The target is a protein-tyrosine-phosphatase from Klebsiella pneumoniae.

Target sequence: MFESILVVCTGNICRSPIGERYMRSVLPNKKIDSAGTGALIDHEADAQAKKIAKMNGLSLEGHLGRQLTPAMARQYDLILVMERIHLEQIGRIAPEVRGKTMLFGHWLNQKDIPDPYKKSDEAFAEVYKLIHQAGQQWLNKLGK

Starting nanobody, numbered sequentially along the chain: EVQLVESGGGLVQAGGSLRLSCVASGITLRKNIMAWYRQPPGNERDWVATIYISMITYADSVKGRFTVSRDNAKNTLYLQMNSLEPEDTATYYCWDNRSDIWGQGTLVTVSS

In silico complex, binder last:
């Protein structure tokens, strides 16, 4: 049974904080964190990300961006990335963990979850919806 | 106590097939993340495929040619390699995520 999950996007301010906090809310007994492949280190979650998450009952307060490193990646049983490009980036940053790295959207027909950064509130709402749907699928697989 | 033992490697001509086996002892493979990696001569170890429950994913370079399967009763992971190319020449390793244990590897040589 998995005990730890790392959620990864590029900046660690829009997508992966939502994924982290959602997964943490439904799997409270597991270590669930997030990081970025090119992180905005020590930045709070994006204001639009915080807004859409809060509208859906999910707090991103207290989130600070952090950079993915090989040592960090090795601490987690499962790594969930937002896009196929992140799979490539993980393969360069920490090739030893590529085999435990999977798309967050795997169970949604292997869908990339697009970057909403600097886009409309509607783009953030769609990304939230995708993360929520993908996260529910992961809950079903991990909870069994 | 945990061991992973790969077998089934050998010399094969391009276009041929091989089936690799990875037999596990000291662990149960049932719900573990397991992966195949390969290390071509003089190169770094590359990811080949991962299996987790019903999820199986492949590196782009092997999609459509390689198939992973698992026999839980035999505690064995398989890699069926078809349409082999000289670029597939490597030592193949299986890896268990939970134990972070690697097998000792089995050499596959594909001649043209």
């Amino acid at each position: 049974m998995f005990e730890s999950i790392l959620v990864v996007c590029t900046g660690n301010i829009c997508r992966s904080p939502i994924g982290e906090r959602y997964m943490r809310s439904v799997l409270p007994n597991k270590k669930i964190d997030s990081a970025g492949t090119g992180a905005l280190i020590d930045h709070e979650a994006d204001a639009q990300a915080k807004k859409i998450a809060k509208m859906n009952g999910l707090s991103l307060e207290g989130h600070l961006g952090r950079q993915l490193t090989p040592a960090m990646a090795r601490q987690y049983d499962l790594i969930l990335v937002m896009e196929r490009i992140h799979l490539e980036q993980i393969g360069r940053i920490a090739p030893e963990v590529r085999g435990k790295t999977m798309l967050f959207g795997h169970w949604l027909n292997q869908k990339d979850i697009p970057d909403p950064y600097k886009k409309s509130d509607e783009a953030f709402a769609e990304v939230y919806k995708l993360i929520h749907q993908a996260g529910q699928q992961w809950l079903n697989k991990l909870g069994k | 106590e945990v061991q992973l033992v790969e077998s089934g490697g050998g010399l094969v001509q391009a276009g041929g097939s091989l089936r690799l086996s990875c037999v596990a002892s000291g662990i149960t493979l049932r719900k573990n993340i397991m992966a195949w990696y390969r290390q071509p001569p003089g190169n770094e170890r590359d990811w080949v495929a991962t299996i987790y429950i019903s999820m199986i994913t492949y590196a782009d370079s092997v999609k459509g040619r390689f198939t992973v399967s698992r026999d839980n009763a035999k505690n064995t992971l398989y890699l069926q390699m078809n349409s082999l190319e000289p670029e597939d020449t490597a030592t193949y390793y299986c890896w268990d995520n939970r134990s972070d244990i690697w097998g000792q590897g089995t050499l596959v040589t594909v001649s043209s």

All structures and binding effects described here are computed, not measured.

What do the binder substitutions A35L and I53W do, given that Ala35 in CDR1 grazes the target's Gly99 and Ile53 in CDR2 has no steady contact? This trial ranks far worse than the starting design, which remains the template for further changes. No reliable pose emerges. Both side chains grow, so crowding is one possible cause.

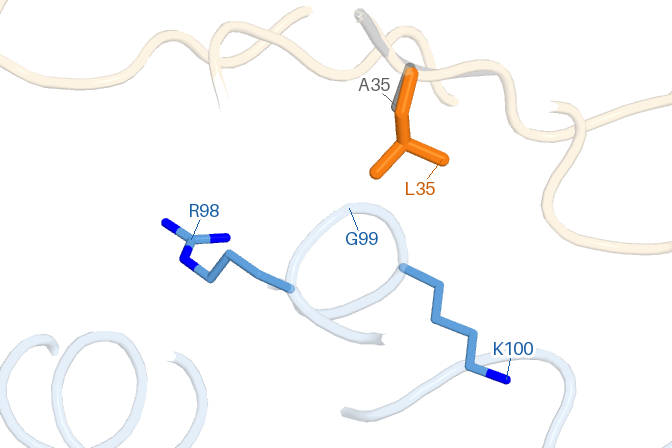
A35L is overlaid on the earlier pose near Arg98, Gly99 and Lys100, with the old side chain gray, the new one orange and target residues blue. Dashes in these pictures mark polar contacts in a single prediction; the text counts only contacts that most of the models share.

How do Y52R and M55L fare in CDR2, where Tyr52 rests on the target's Phe2 and Met102, and Met55 on its Met102, His106 and Trp107? Computed binding goes down sharply. The binder cannot be placed with confidence. Arginine may bring an unwelcome charge to a greasy patch, though the two effects cannot be separated.

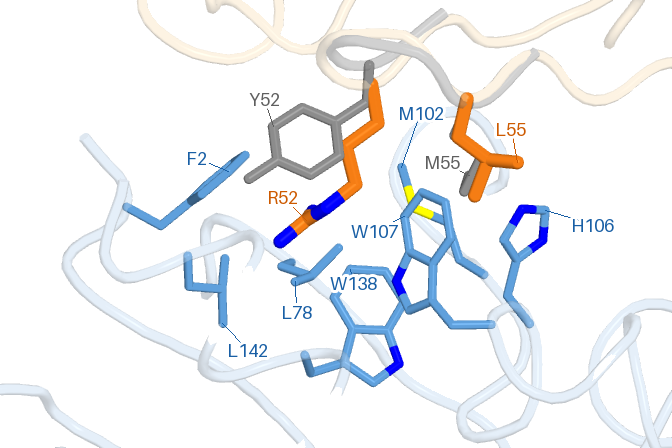
Y52R and M55L are overlaid on the earlier pose beside Phe2, Met102, His106 and Trp107.

What if Y52F removes the hydroxyl from the ring lying on the target's Phe2 and Met102, while I53L changes a residue with no steady partner? The variant ranks better and becomes the template. Phe52 keeps those contacts and adds the target's Trp138 and Leu142, while Leu53 packs against its Lys141. A wholly nonpolar ring probably suits this hydrophobic patch, but either substitution could contribute.

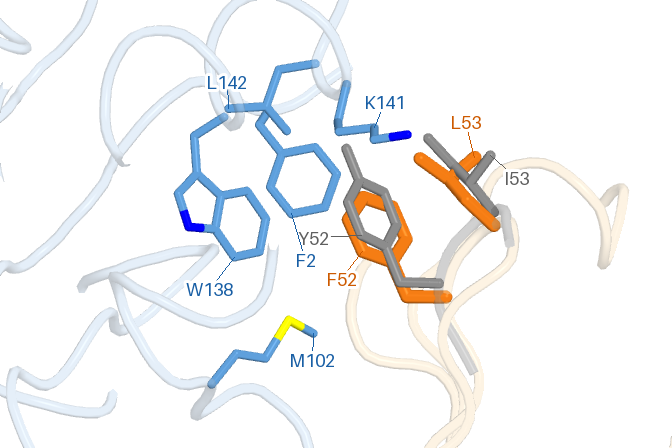
Y52F and I53L are shown with Phe2, Met102, Trp138, Lys141 and Leu142.

What comes of I33S and S54W, when Ile33 in CDR1 lies against the target's Phe2, Lys100 and Met102, and Ser54 in CDR2 brushes its Trp107? The pair is predicted to be very harmful. No dependable pose is found. Serine may give up isoleucine's close hydrophobic fit, and tryptophan may be too bulky at 54.

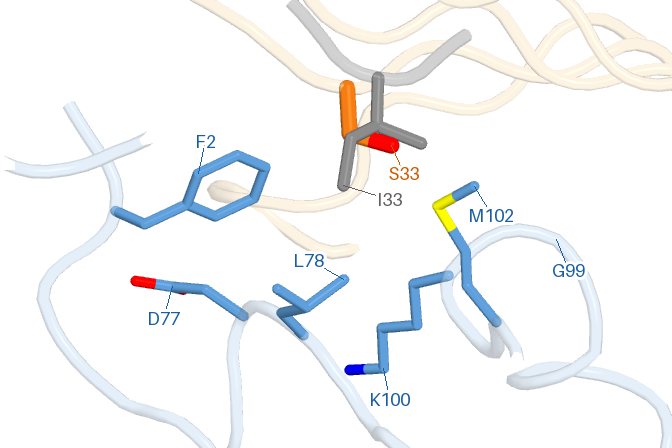
I33S is shown near Phe2, Lys100 and Met102.

How does the binder respond to A35S, next to the target's Gly99, and F52V, at the ring contacting its Phe2, Met102, Trp138 and Leu142? It is far inferior by the score, and its placement is uncertain. Valine is probably too short to span the patch, although serine's added polarity could also matter.

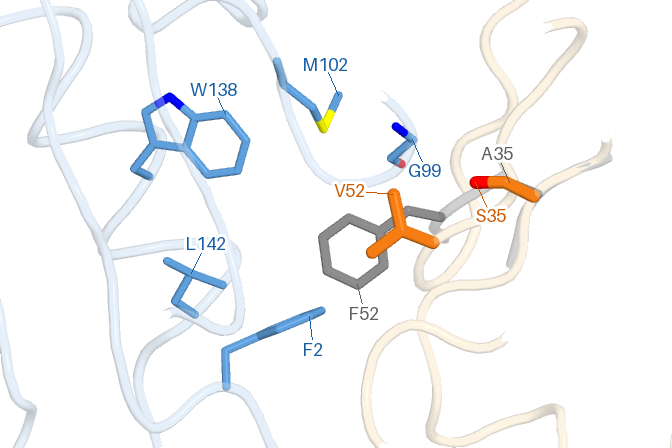
F52V and A35S are shown with Phe2, Gly99, Met102, Trp138 and Leu142.

What happens when I33W replaces the side chain on the target's Phe2, Lys100 and Met102, and T50F replaces a CDR2 threonine hydrogen-bonded to its Gly99 backbone? The design is predicted to bind much more weakly. It has no convincing pose. Large rings may not fit so close to the target's backbone, and phenylalanine lacks threonine's hydrogen-bonding hydroxyl.

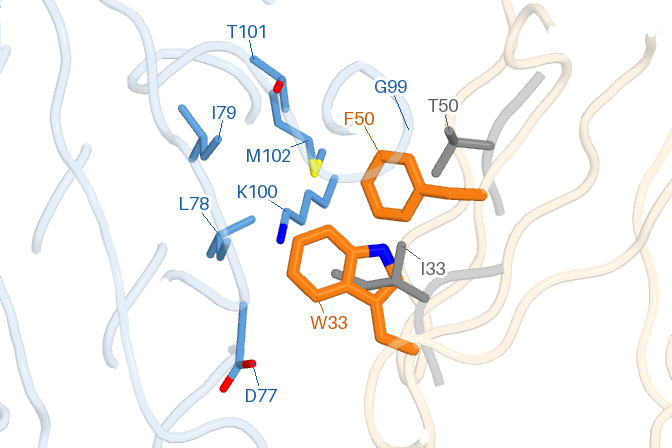
I33W and T50F are shown near Gly99, Lys100, Thr101 and Met102.

What about I33F with F52Y, changing two residues that both touch the target's Phe2 and Met102? This trial ranks far worse, again without a trustworthy pose. The starting design does adopt a pose with tyrosine at 52, which casts suspicion on the ring at 33 without proving it responsible.

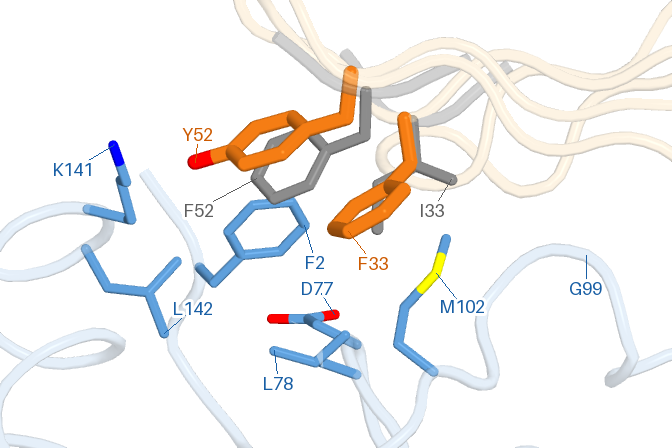
I33F and F52Y are shown with Phe2, Gly99, Met102 and Leu142.

How does F52Y, at the ring on the target's Phe2, Met102, Trp138 and Leu142, work alongside S54D, at the serine skimming its Trp107? Computed binding falls a long way. Tyr52 loses Leu142 but keeps the rest, and Asp54 only grazes the target's Trp107 and Lys141. The hydroxyl may disturb the ring's seating, while aspartate seems to bring a charge without pairing it.

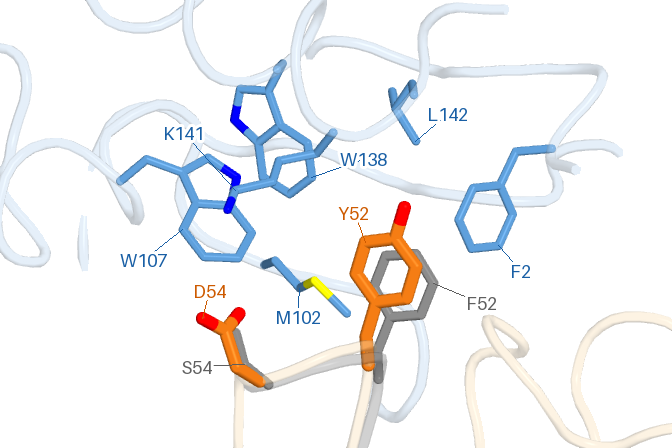
F52Y and S54D are shown with Phe2, Trp107, Trp138, Lys141 and Leu142.

What follows from A35K and T57A, where Ala35 lightly touches the target's Gly99 and Thr57 in CDR2 lightly touches its His106? The result is greatly inferior by the score. No pose is well supported. A long, charged lysine may be hard to house at 35, though the change at 57 could share the blame.

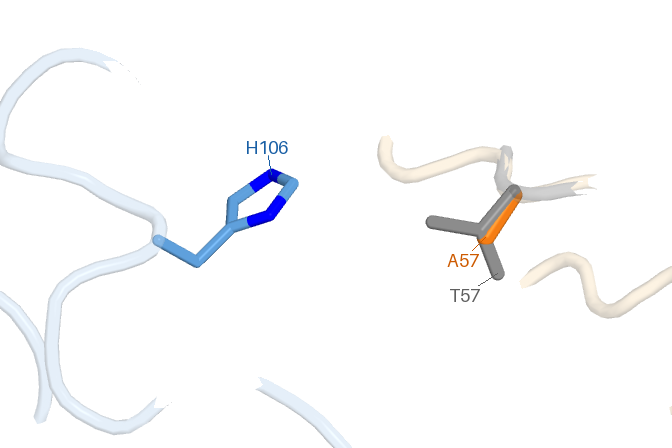
T57A is overlaid on the earlier pose beside His106.

How do A35M and L53F affect the spots beside the target's Gly99 and Lys141, respectively? Together they are predicted to be very harmful. Met35 packs against the target's Gly99 and Lys100, but Phe53 only skims Lys141 and Leu142. The binder's Tyr37 gains contact with Glu96, while its Ile33 loses Phe2 and Met102 and its Trp95 loses Gly99. The added bulk may shift the binder off its hydrophobic footing.

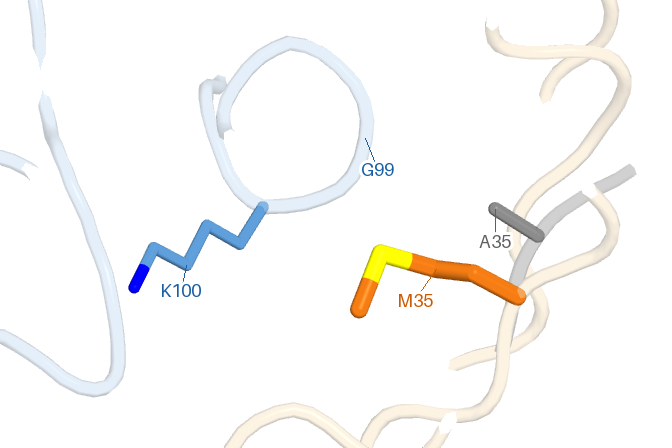
A35M is shown with Gly99 and Lys100.

What is the effect of I33M and T57N, given Ile33's contacts with the target's Phe2, Lys100 and Met102, and Thr57's faint one with its His106? The variant ranks worse. Met33 keeps Phe2 and Lys100 but loses Met102, and Asn57 merely brushes Met102 and His106. Isoleucine's particular shape may matter more than hydrophobicity alone.

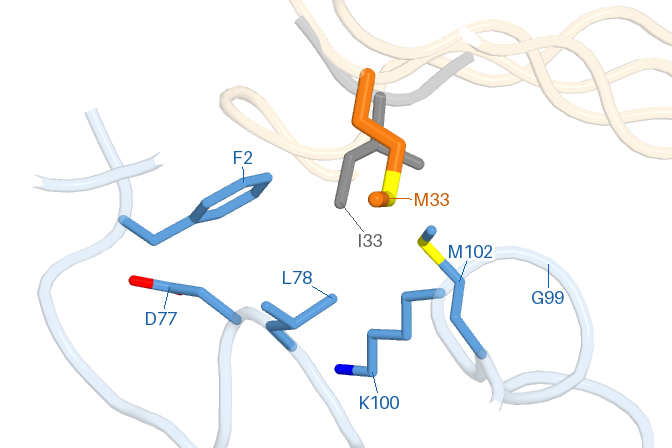
I33M is shown near Phe2, Lys100 and Met102.

What do L29I and S54E bring, when Leu29 in CDR1 has no steady target contact and Ser54 just reaches the target's Trp107? Computed binding goes up, and both substitutions enter the template. Ile29 still has no steady partner, whereas Glu54 packs against Trp107 and forms a salt bridge with the target's Lys141. Glutamate's extra length probably allows the pairing that aspartate misses, though an indirect effect of Ile29 remains possible.

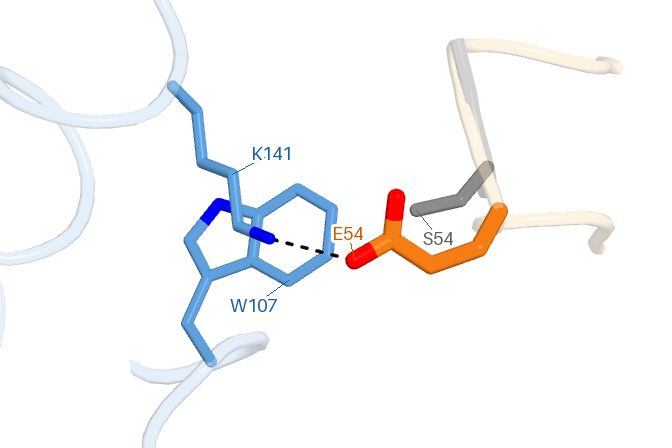
S54E is shown with Trp107 and Lys141.

How does the template take M55N and R98F, with Met55 lying on the target's Met102, His106 and Trp107, and the binder's Arg98 in CDR3 grazing the target's Met1? The variant is predicted to bind far more weakly. Its pose is unresolved. Short, polar asparagine probably covers methionine's patch poorly, while the part played by Phe98 is unclear.

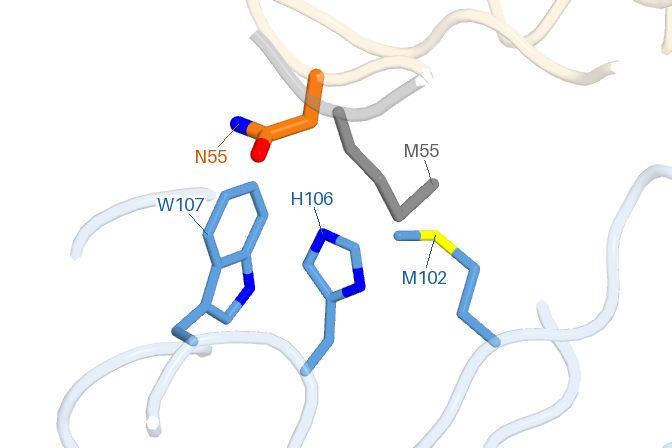
M55N is shown near Met102, His106 and Trp107.

What if M55L changes that same methionine on the target's Met102, His106 and Trp107, and T57Q replaces a threonine now without a steady contact? This design is superior by the score and takes over as the template. Leu55 keeps those partners and adds the target's Trp138, Gln57 hydrogen-bonds to its Thr101 backbone, and the binder's framework Trp47 gains contact with Gly99. Leucine's branching and glutamine's reach may both help. Since leucine is accommodated here, Arg52 looks the likelier cause of the earlier drop with M55L.

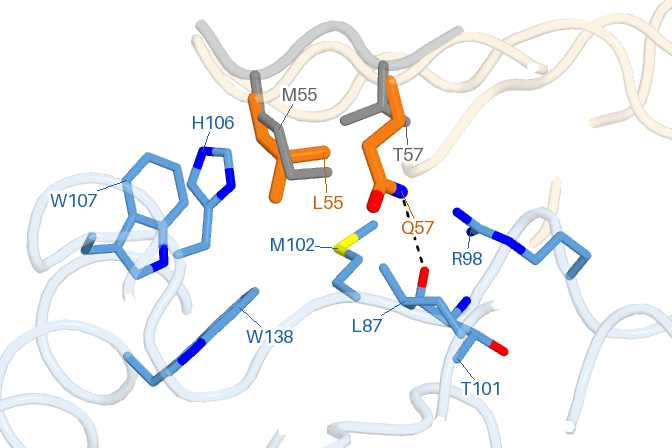
M55L and T57Q are shown with Thr101, Met102, His106, Trp107 and Trp138.

How do I33L and L53D fare, with Ile33 now on the target's Phe2 and Met102, and Leu53 on its Lys141? They are predicted to be harmful. Leu33 keeps its partners and adds the target's Lys100, but Asp53 makes no steady contact. The binder's Tyr37 gains Glu96, while its Phe52 loses Trp138 and its Trp95 loses Gly99. Leucine at 53 may pack along the lysine's carbon chain, a contact that aspartate's charge does not appear to replace.

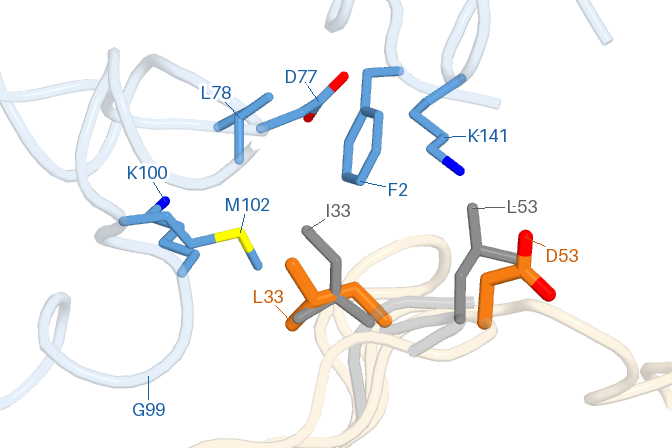
I33L and L53D are shown with Phe2, Lys100, Met102 and Lys141.

What happens when I33L, at the contact with the target's Phe2 and Met102, comes with L55N, at the leucine on its Met102, His106, Trp107 and Trp138? Computed binding goes down steeply. Leu33 trades Met102 for Lys100, and Asn55 retains only Trp107. The binder's Gln57 loses its hydrogen bond to Thr101, and its Trp95 loses Gly99. Both trials with asparagine at 55 rank far worse, suggesting a need for a nonpolar side chain there.

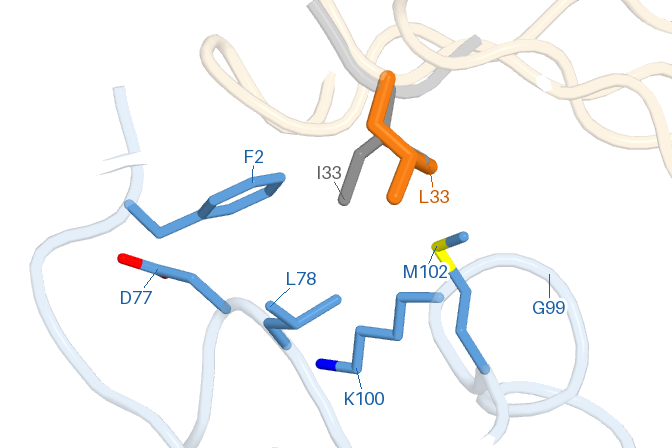
I33L is shown near Phe2, Lys100 and Met102.

The best design overall carries L29I, Y52F, I53L, S54E, M55L and T57Q. It ranks far better than the start and has a confidently predicted interface.

Final sequence: EVQLVESGGGLVQAGGSLRLSCVASGITIRKNIMAWYRQPPGNERDWVATIFLELIQYADSVKGRFTVSRDNAKNTLYLQMNSLEPEDTATYYCWDNRSDIWGQGTLVTVSS

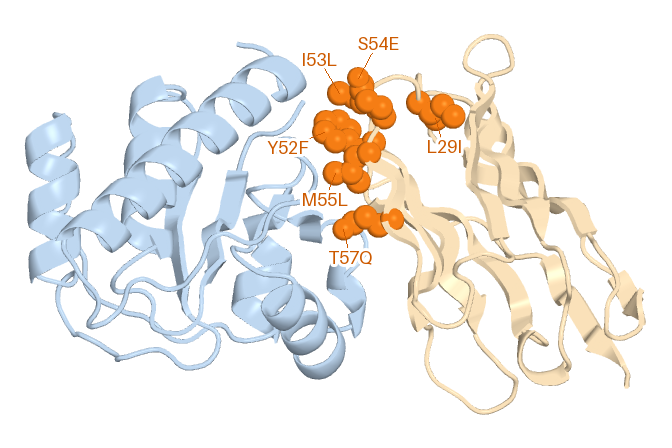
The final complex has the target in pale blue, the binder in pale orange and the side chains that differ from the start as orange spheres.

What does this target want from a binder? The predictions favor close hydrophobic packing on its Phe2, Met102, Trp107, Trp138 and Leu142, supplied by the binder's Ile33, Phe52 and Leu55. At the edge of that patch, they favor Leu53 against the target's Lys141, and side chains long enough to make polar bonds: Glu54 to Lys141 and Gln57 to the Thr101 backbone.

The favored design also keeps the binder's Tyr37 hydrogen-bonded to the backbone of the target's Glu96 and Gly99, Thr50 to that of Gly99, and Asn97 to that of Asp77. The binder's Trp47 and Trp95 pack along the target's Arg98 to Lys100.

The predictions argue against replacing Ile33 or Ala35, putting a small or polar residue at 52, shortening Glu54 to aspartate, or placing asparagine at 55. Because every trial pairs two substitutions, each of these preferences remains an inference.